# A nanobody against a TUDOR domain protein

The binder covers a patch of short strands and loops on the hypervirulence associated protein TUDOR domain-containing protein, where lysines and acidic residues lie among a few nonpolar side chains.

Target sequence: MSDTLKVGDRVEWHSSGGTSIGKIKQKLTSPTHIKDHKVNASEEEPQYLVVSDKTGEEAAHKPEALKKLKGDKK

Starting nanobody: QVQLQESGGGLVQAGGSLRLSCAASGIIFSDDFVAWYRQTPGKQRERIAIIAAGGYINYVDSVKGRFTISRDDAKNTMYLQMNSLIPEDTAVYYCNLLRFLDGSAEDFWGRGTQVTVSS

Predicted starting complex, target first:
């Protein structure tokens, strides 16, 4: 079994304000618009819509930009 | 089935106050993100207040200090207290609940309630 990212996973990523923690809301496998920004995702190169635990802000990130976190911490 | 029901909207004069309620049925609040959005004619729906994971609360700048989001778990209801209303606050207000599960995320919306602020 792969340890790949999935919807609901807790993840960590870096933003201009430092480290953000949140959850994966959606796997993006085709070109998608997030608000007015186009995200060029594909089955071969998926991206992930994440939601910040602290702010609720959404952003799309490539999987290499996300670090999966273990455990049930809030 | 999950339902969110907004109430408390209406017409109010500038400077006035309203309290919106969003009652949930078919689901009991847990570690969910709960939020209020609004939509003005001709514009995209925007999130204006959120209780995020762990109870963190955030507002957009245009409502900070005037609006207060809260939740009452005993009543399975969330609220938006809106004070010092201005005509620019006129919009349809929607409540939103986002629940993360293992392998899925569920995004629920109310039908919306109109708030109209007259000058």

Numbering is sequential along each chain, with no antibody scheme. All structures and outcomes here are computed rather than measured, and each effect comes from comparing how predicted interfaces score.

The nanobody's CDR1 touches target V51, D53 and G56. CDR2 and framework R47 meet the D53 to E57 stretch, while CDR3 reaches K6, V7 and K23 to K25. Edits always name binder residues. Each variant is built on the reference, the best design so far.

## D31Y and L101Q

Problem: D31 grazes target K74, and L101 grazes target V7 and G8. What do tyrosine and glutamine do here?

Solution: The variant underperforms badly in silico. It has no reliable pose, and the faint original contacts do not explain why.

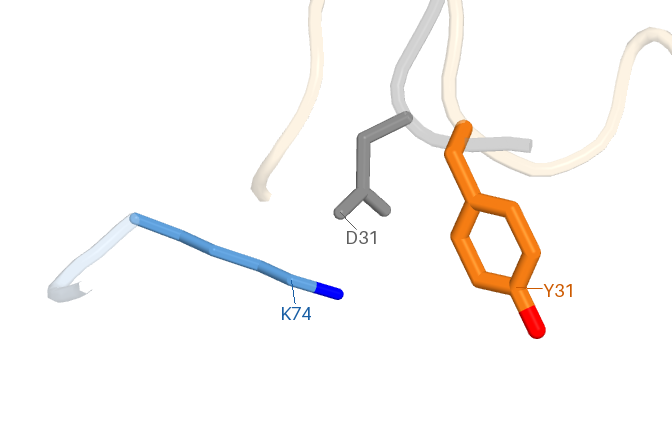
D31Y near target K74, overlaid on the earlier pose, with the old side chain gray, the new one orange and target residues blue. Here and below, any dashes link polar atoms that lie close in one sampled model; a bond that most other predictions lack is treated as absent in the text.

## D102Y and A105D

Problem: D102 forms a salt bridge with target K6, and A105 rests against target K25. What follows from D102Y with A105D?

Solution: The predicted effect is strongly negative, and placement becomes uncertain. Tyrosine cannot keep the salt bridge, and aspartate may be hard to accommodate in alanine's place.

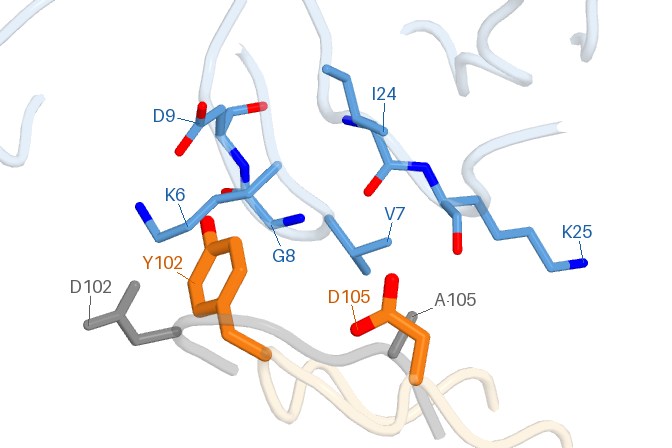
D102Y and A105D overlaid on the earlier pose, near target K6 and K25.

## Y56T

Problem: Y56 lies against target K54. How does threonine compare?

Solution: It is predicted to impair binding. T56 only brushes K54, and binder A53 loses its packing and backbone hydrogen bond with target D53. Threonine probably offers the long lysine chain too little surface.

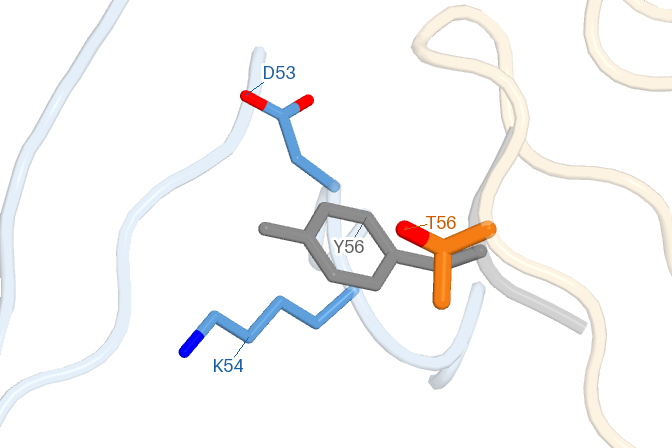
Y56T beside target D53 and K54.

## A53I and N58Y

Problem: A53 packs against target D53 and shares a backbone hydrogen bond with it. N58 hydrogen-bonds to target K54's backbone. What happens with A53I and N58Y?

Solution: The pair outperforms the reference in silico and replaces it. I53 keeps both contacts, while Y58 trades the hydrogen bond for packing on T55. Binder F33 gains target S52, and binder A52 gains T55. Broader coverage of this stretch may be the benefit, though neither edit is isolated.

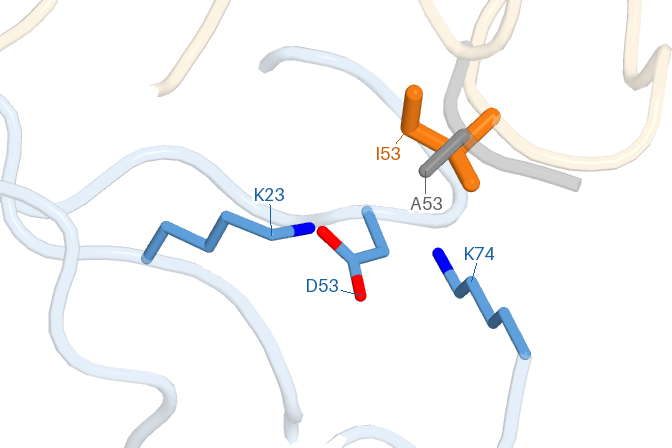
A53I with target K23, D53 and K74.

## I53Y and L101I

Problem: I53 holds target D53, and L101 skims target V7 and G8. How do I53Y and L101I fare?

Solution: They are far inferior by the score, with no dependable pose. A ring at 53 might disturb the backbone pairing, but L101I could also contribute.

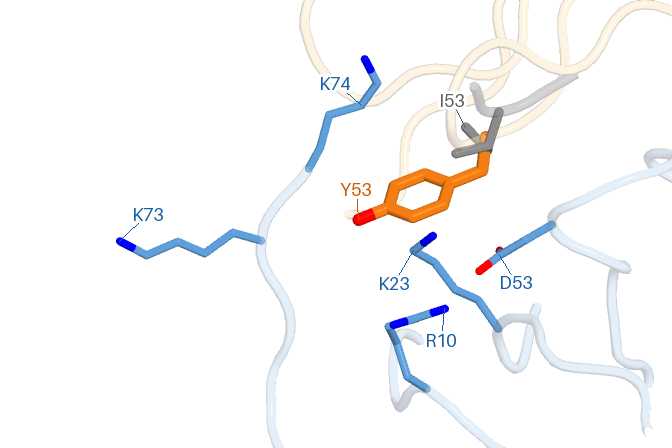
I53Y with target R10, K23, D53, K73 and K74.

## Y58W and G103L

Problem: Y58 rests on target T55, and G103 makes a backbone hydrogen bond with target V7. What do tryptophan and leucine bring?

Solution: They are predicted to destabilize the complex greatly, leaving its arrangement unclear. Glycine permits backbone shapes that leucine resists, so the V7 bond may suffer. Tryptophan's bulk is another possible cause.

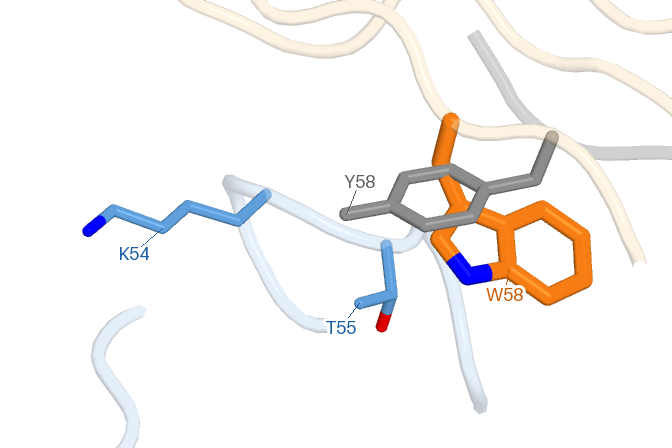
Y58W beside target K54 and T55.

## Y56L

Problem: Y56 packs along target K54. What is the effect of leucine?

Solution: The predicted effect is large and negative. L56 still meets K54, and binder Y58 gains a hydrogen bond to that lysine's backbone, but binder R47 loses one to target T55. Together with Y56T, this suggests that K54 prefers an aromatic face.

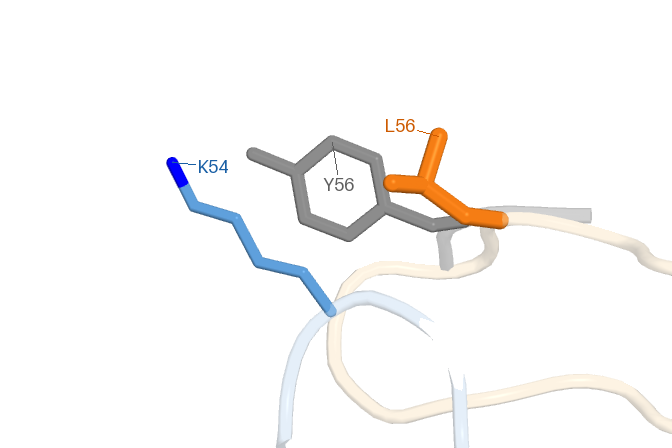
Y56L beside target K54.

## D31Q and S104V

Problem: D31 has slight contact with target K74, as does S104 with target V7 and G8. What comes of D31Q with S104V?

Solution: The variant falls far below the reference by the score and lacks a settled pose. Such light contacts offer no clear explanation.

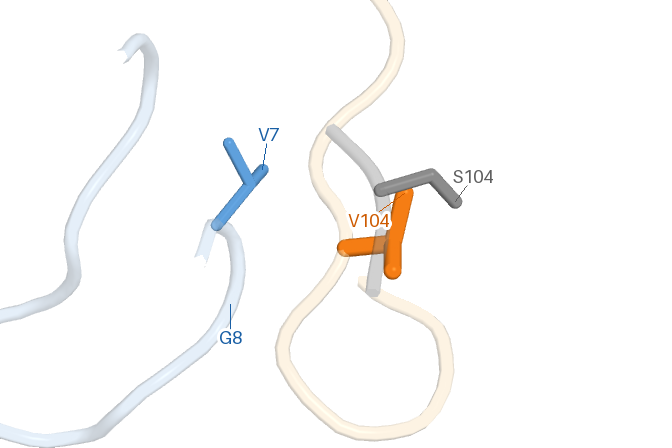
S104V overlaid on the earlier pose, near target V7 and G8.

## F33Y and G103E

Problem: F33 covers target V51, S52, D53 and G56, while G103 bonds to target V7's backbone. How do tyrosine and glutamate perform?

Solution: They are predicted to impair binding severely, and no trustworthy pose emerges. The added hydroxyl may crowd the site, or losing glycine may distort CDR3.

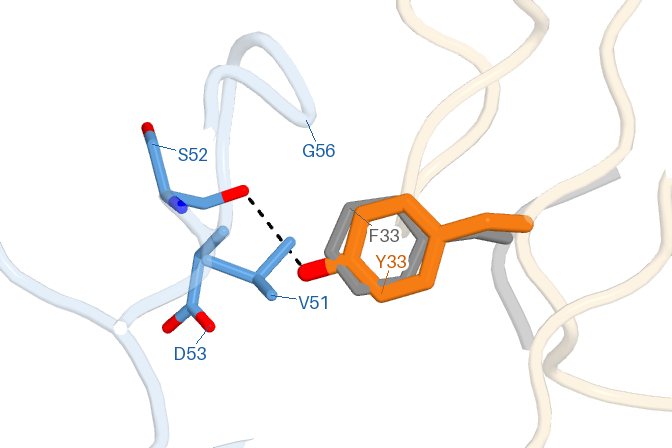
F33Y with target V51, S52, D53 and G56.

## F100Y and G103L

Problem: F100 sits against target K23, I24, K25 and V51, and G103 pairs with target V7. What do F100Y and G103L change?

Solution: The variant heavily underperforms in silico, with its position unresolved. Replacing G103 is a recurring suspect, though a hydroxyl may also suit F100's largely nonpolar seat poorly.

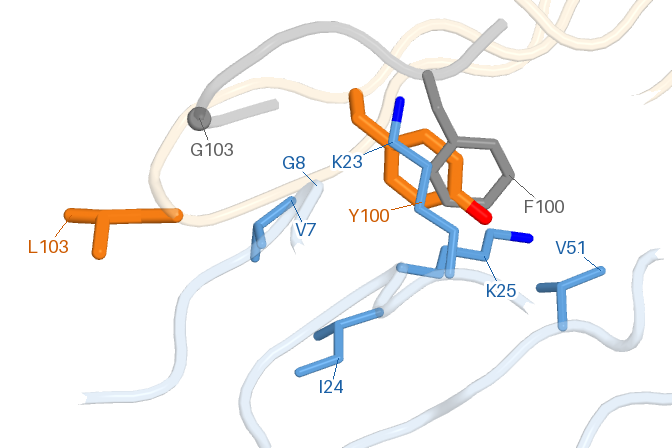
F100Y and G103L with target V7, G8, K23 to K25 and V51.

## L98A and F100I

Problem: L98 and F100 both contact target K25 and V51, and F100 also reaches K23 and I24. What happens with alanine at 98 and isoleucine at 100?

Solution: The predicted effect is sharply negative, and the pose is uncertain. Shrinking both side chains probably leaves V51 and the lysines' carbon chains poorly covered.

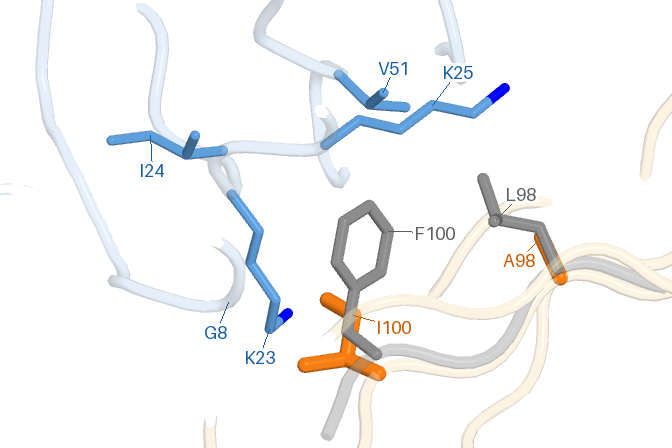
L98A and F100I overlaid on the earlier pose, with target G8, K23 to K25 and V51.

## L101S and D107E

Problem: L101 brushes target V7 and G8, and D107 forms a salt bridge with target K25. How do serine and glutamate compare?

Solution: The pair is predicted to improve binding and becomes the reference. S101 just grazes G8, and E107 keeps the bridge. Glutamate may reach K25 more comfortably, or serine may suit a position with little to pack against.

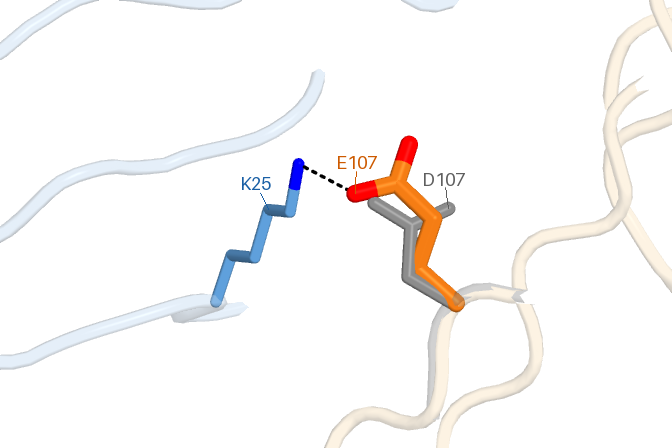
D107E beside target K25.

## S101N and E107L

Problem: S101 skims target G8, and E107 pairs with target K25. What results from S101N with E107L?

Solution: This variant is inferior by the score. N101 lightly touches V7 and G8, while L107 has no lasting target contact. The lost salt bridge is the likelier cause.

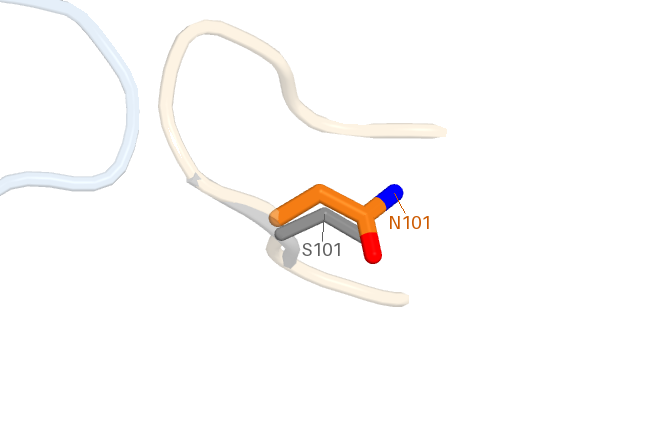
S101N, with no target residue close enough to draw.

## F33I and Y58D

Problem: F33 spans target V51, S52, D53 and G56, and Y58 lies on target T55. What do isoleucine and aspartate do?

Solution: They are predicted to destabilize the complex substantially. I33 only grazes V51, D58 scarcely reaches T55, and binder A52 loses T55. New packing of binder R47 on G56 and I53 on K23 apparently cannot replace the two rings.

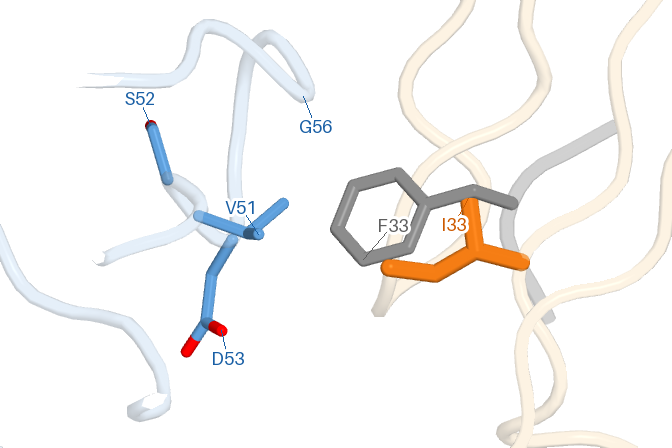
F33I with target V51, S52, D53 and G56.

## F33W and Y58F

Problem: With F33 on that same patch and Y58 on target T55, how do F33W and Y58F fare?

Solution: They underperform by a wide margin in silico. W33 packs on K23, V51 and D53 and hydrogen-bonds to S52's backbone, while F58 touches K54 and T55. Binder F100 gains G8, but the binder's R47, D102 and G103 lose their links to T55, K6 and V7, respectively. The larger ring may shift the whole nanobody.

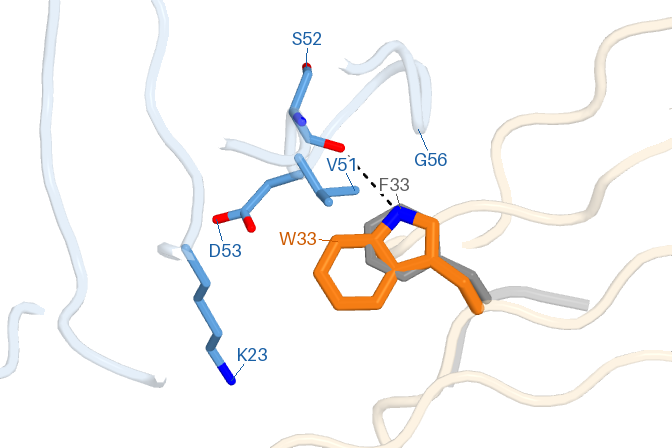
F33W with target K23, V51, S52, D53 and G56.

## Y58R and A105D

Problem: Y58 contacts target T55, and A105 contacts target K25. What is the effect of Y58R with A105D?

Solution: The variant is far inferior by the score and has no reliable placement. A105D appears in a second large loss, but this pair alone cannot assign the cause.

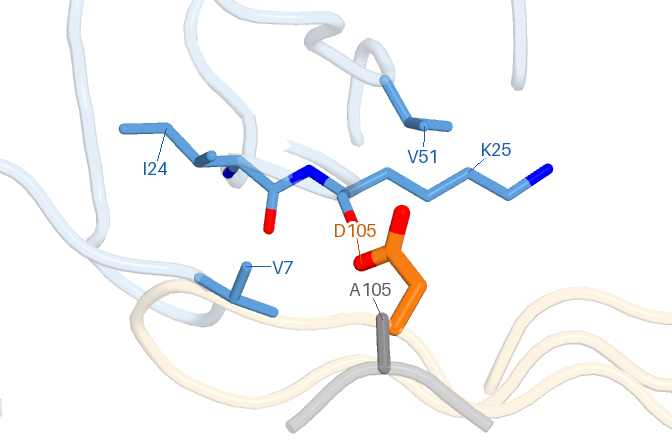
A105D overlaid on the earlier pose, with target V7, I24, K25 and V51.

## F33T and L98V

Problem: F33 and L98 both touch target V51, and L98 also meets K25. What follows from threonine at 33 and valine at 98?

Solution: Binding is predicted to be greatly impaired, and the pose is unresolved. Both replacements are shorter and probably leave a gap over V51.

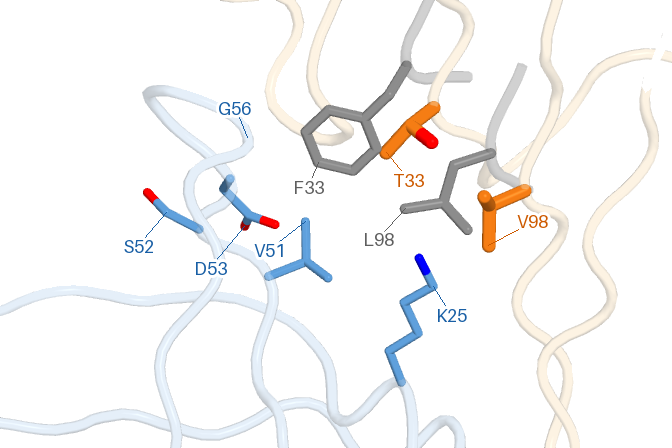
F33T and L98V with target K25, V51, S52, D53 and G56.

## Y58R

Problem: Y58 packs against target T55. What does arginine do on its own?

Solution: The predicted effect is positive, and this variant becomes the reference. R58 also packs on T55, so the contacts do not explain the gain. The result does implicate A105D in the earlier pairing: despite nearby K25, an acid seems unsuited to that position.

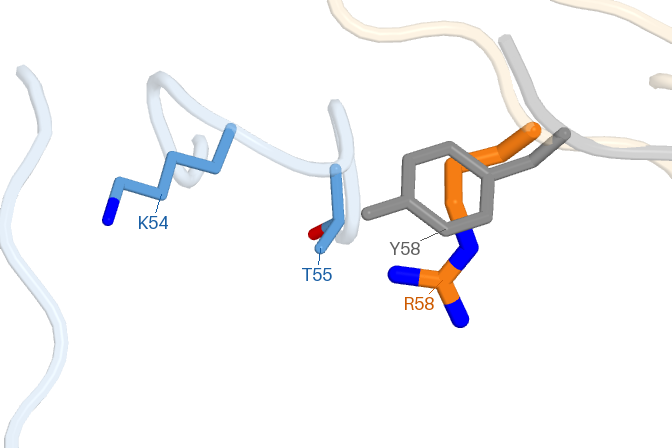
Y58R beside target K54 and T55.

## F33I and S104Y

Problem: F33 covers target V51, S52, D53 and G56, while S104 grazes target V7 and G8. How do F33I and S104Y perform?

Solution: The pair strongly underperforms in silico. I33 barely reaches V51, and Y104 only brushes V7. Binder I53 gains K23, but binder A52 loses K54 and T55, and A105 loses K25. Again, isoleucine seems unable to fill phenylalanine's place.

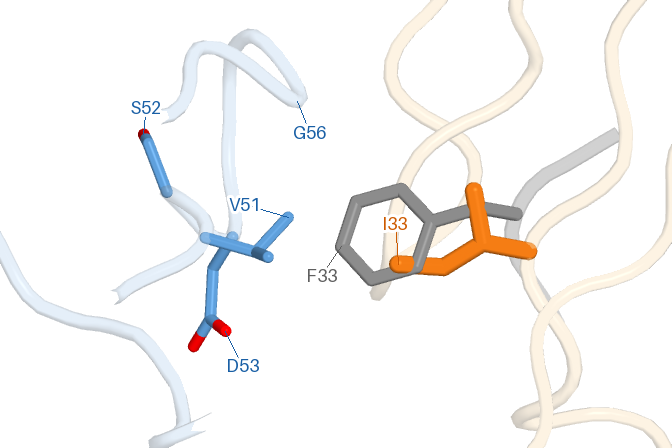
F33I with target V51, S52, D53 and G56.

## The resulting design

The best design carries A53I, N58R, L101S and D107E. It is far superior to the start by the score, although its predicted interface is only moderately confident.

Final sequence: QVQLQESGGGLVQAGGSLRLSCAASGIIFSDDFVAWYRQTPGKQRERIAIIAIGGYIRYVDSVKGRFTISRDDAKNTMYLQMNSLIPEDTAVYYCNLLRFSDGSAEEFWGRGTQVTVSS

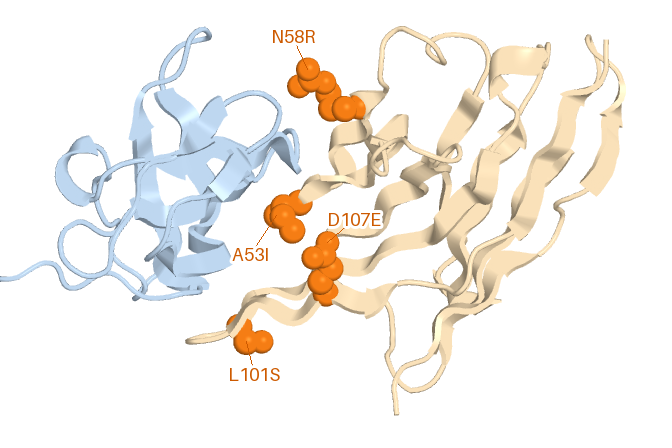
The final complex, with the target pale blue, the binder pale orange and side chains that differ from the start as orange spheres.

## What this target wants

The predictions favor nonpolar cover for target V51 and the K23 to K25 strand, supplied by binder F33, L98 and F100. Along target D53 to E57, they favor binder I53 with its backbone hydrogen bond, tyrosine at 56 against K54, and arginine at 58 against T55. Binder R47 adds backbone contacts and a salt bridge to E57.

Acids at binder positions 102 and 107 match target K6 and K25, although D102 also lies near the like-charged target D9. Glycine at 103 maintains the backbone bond to V7, and serine is accommodated at 101.

The predictions argue against threonine or leucine at 56 and aspartate at 105. They also discourage altering F33 or G103, shrinking L98 or F100, and removing either acid, though that evidence comes entirely from paired edits.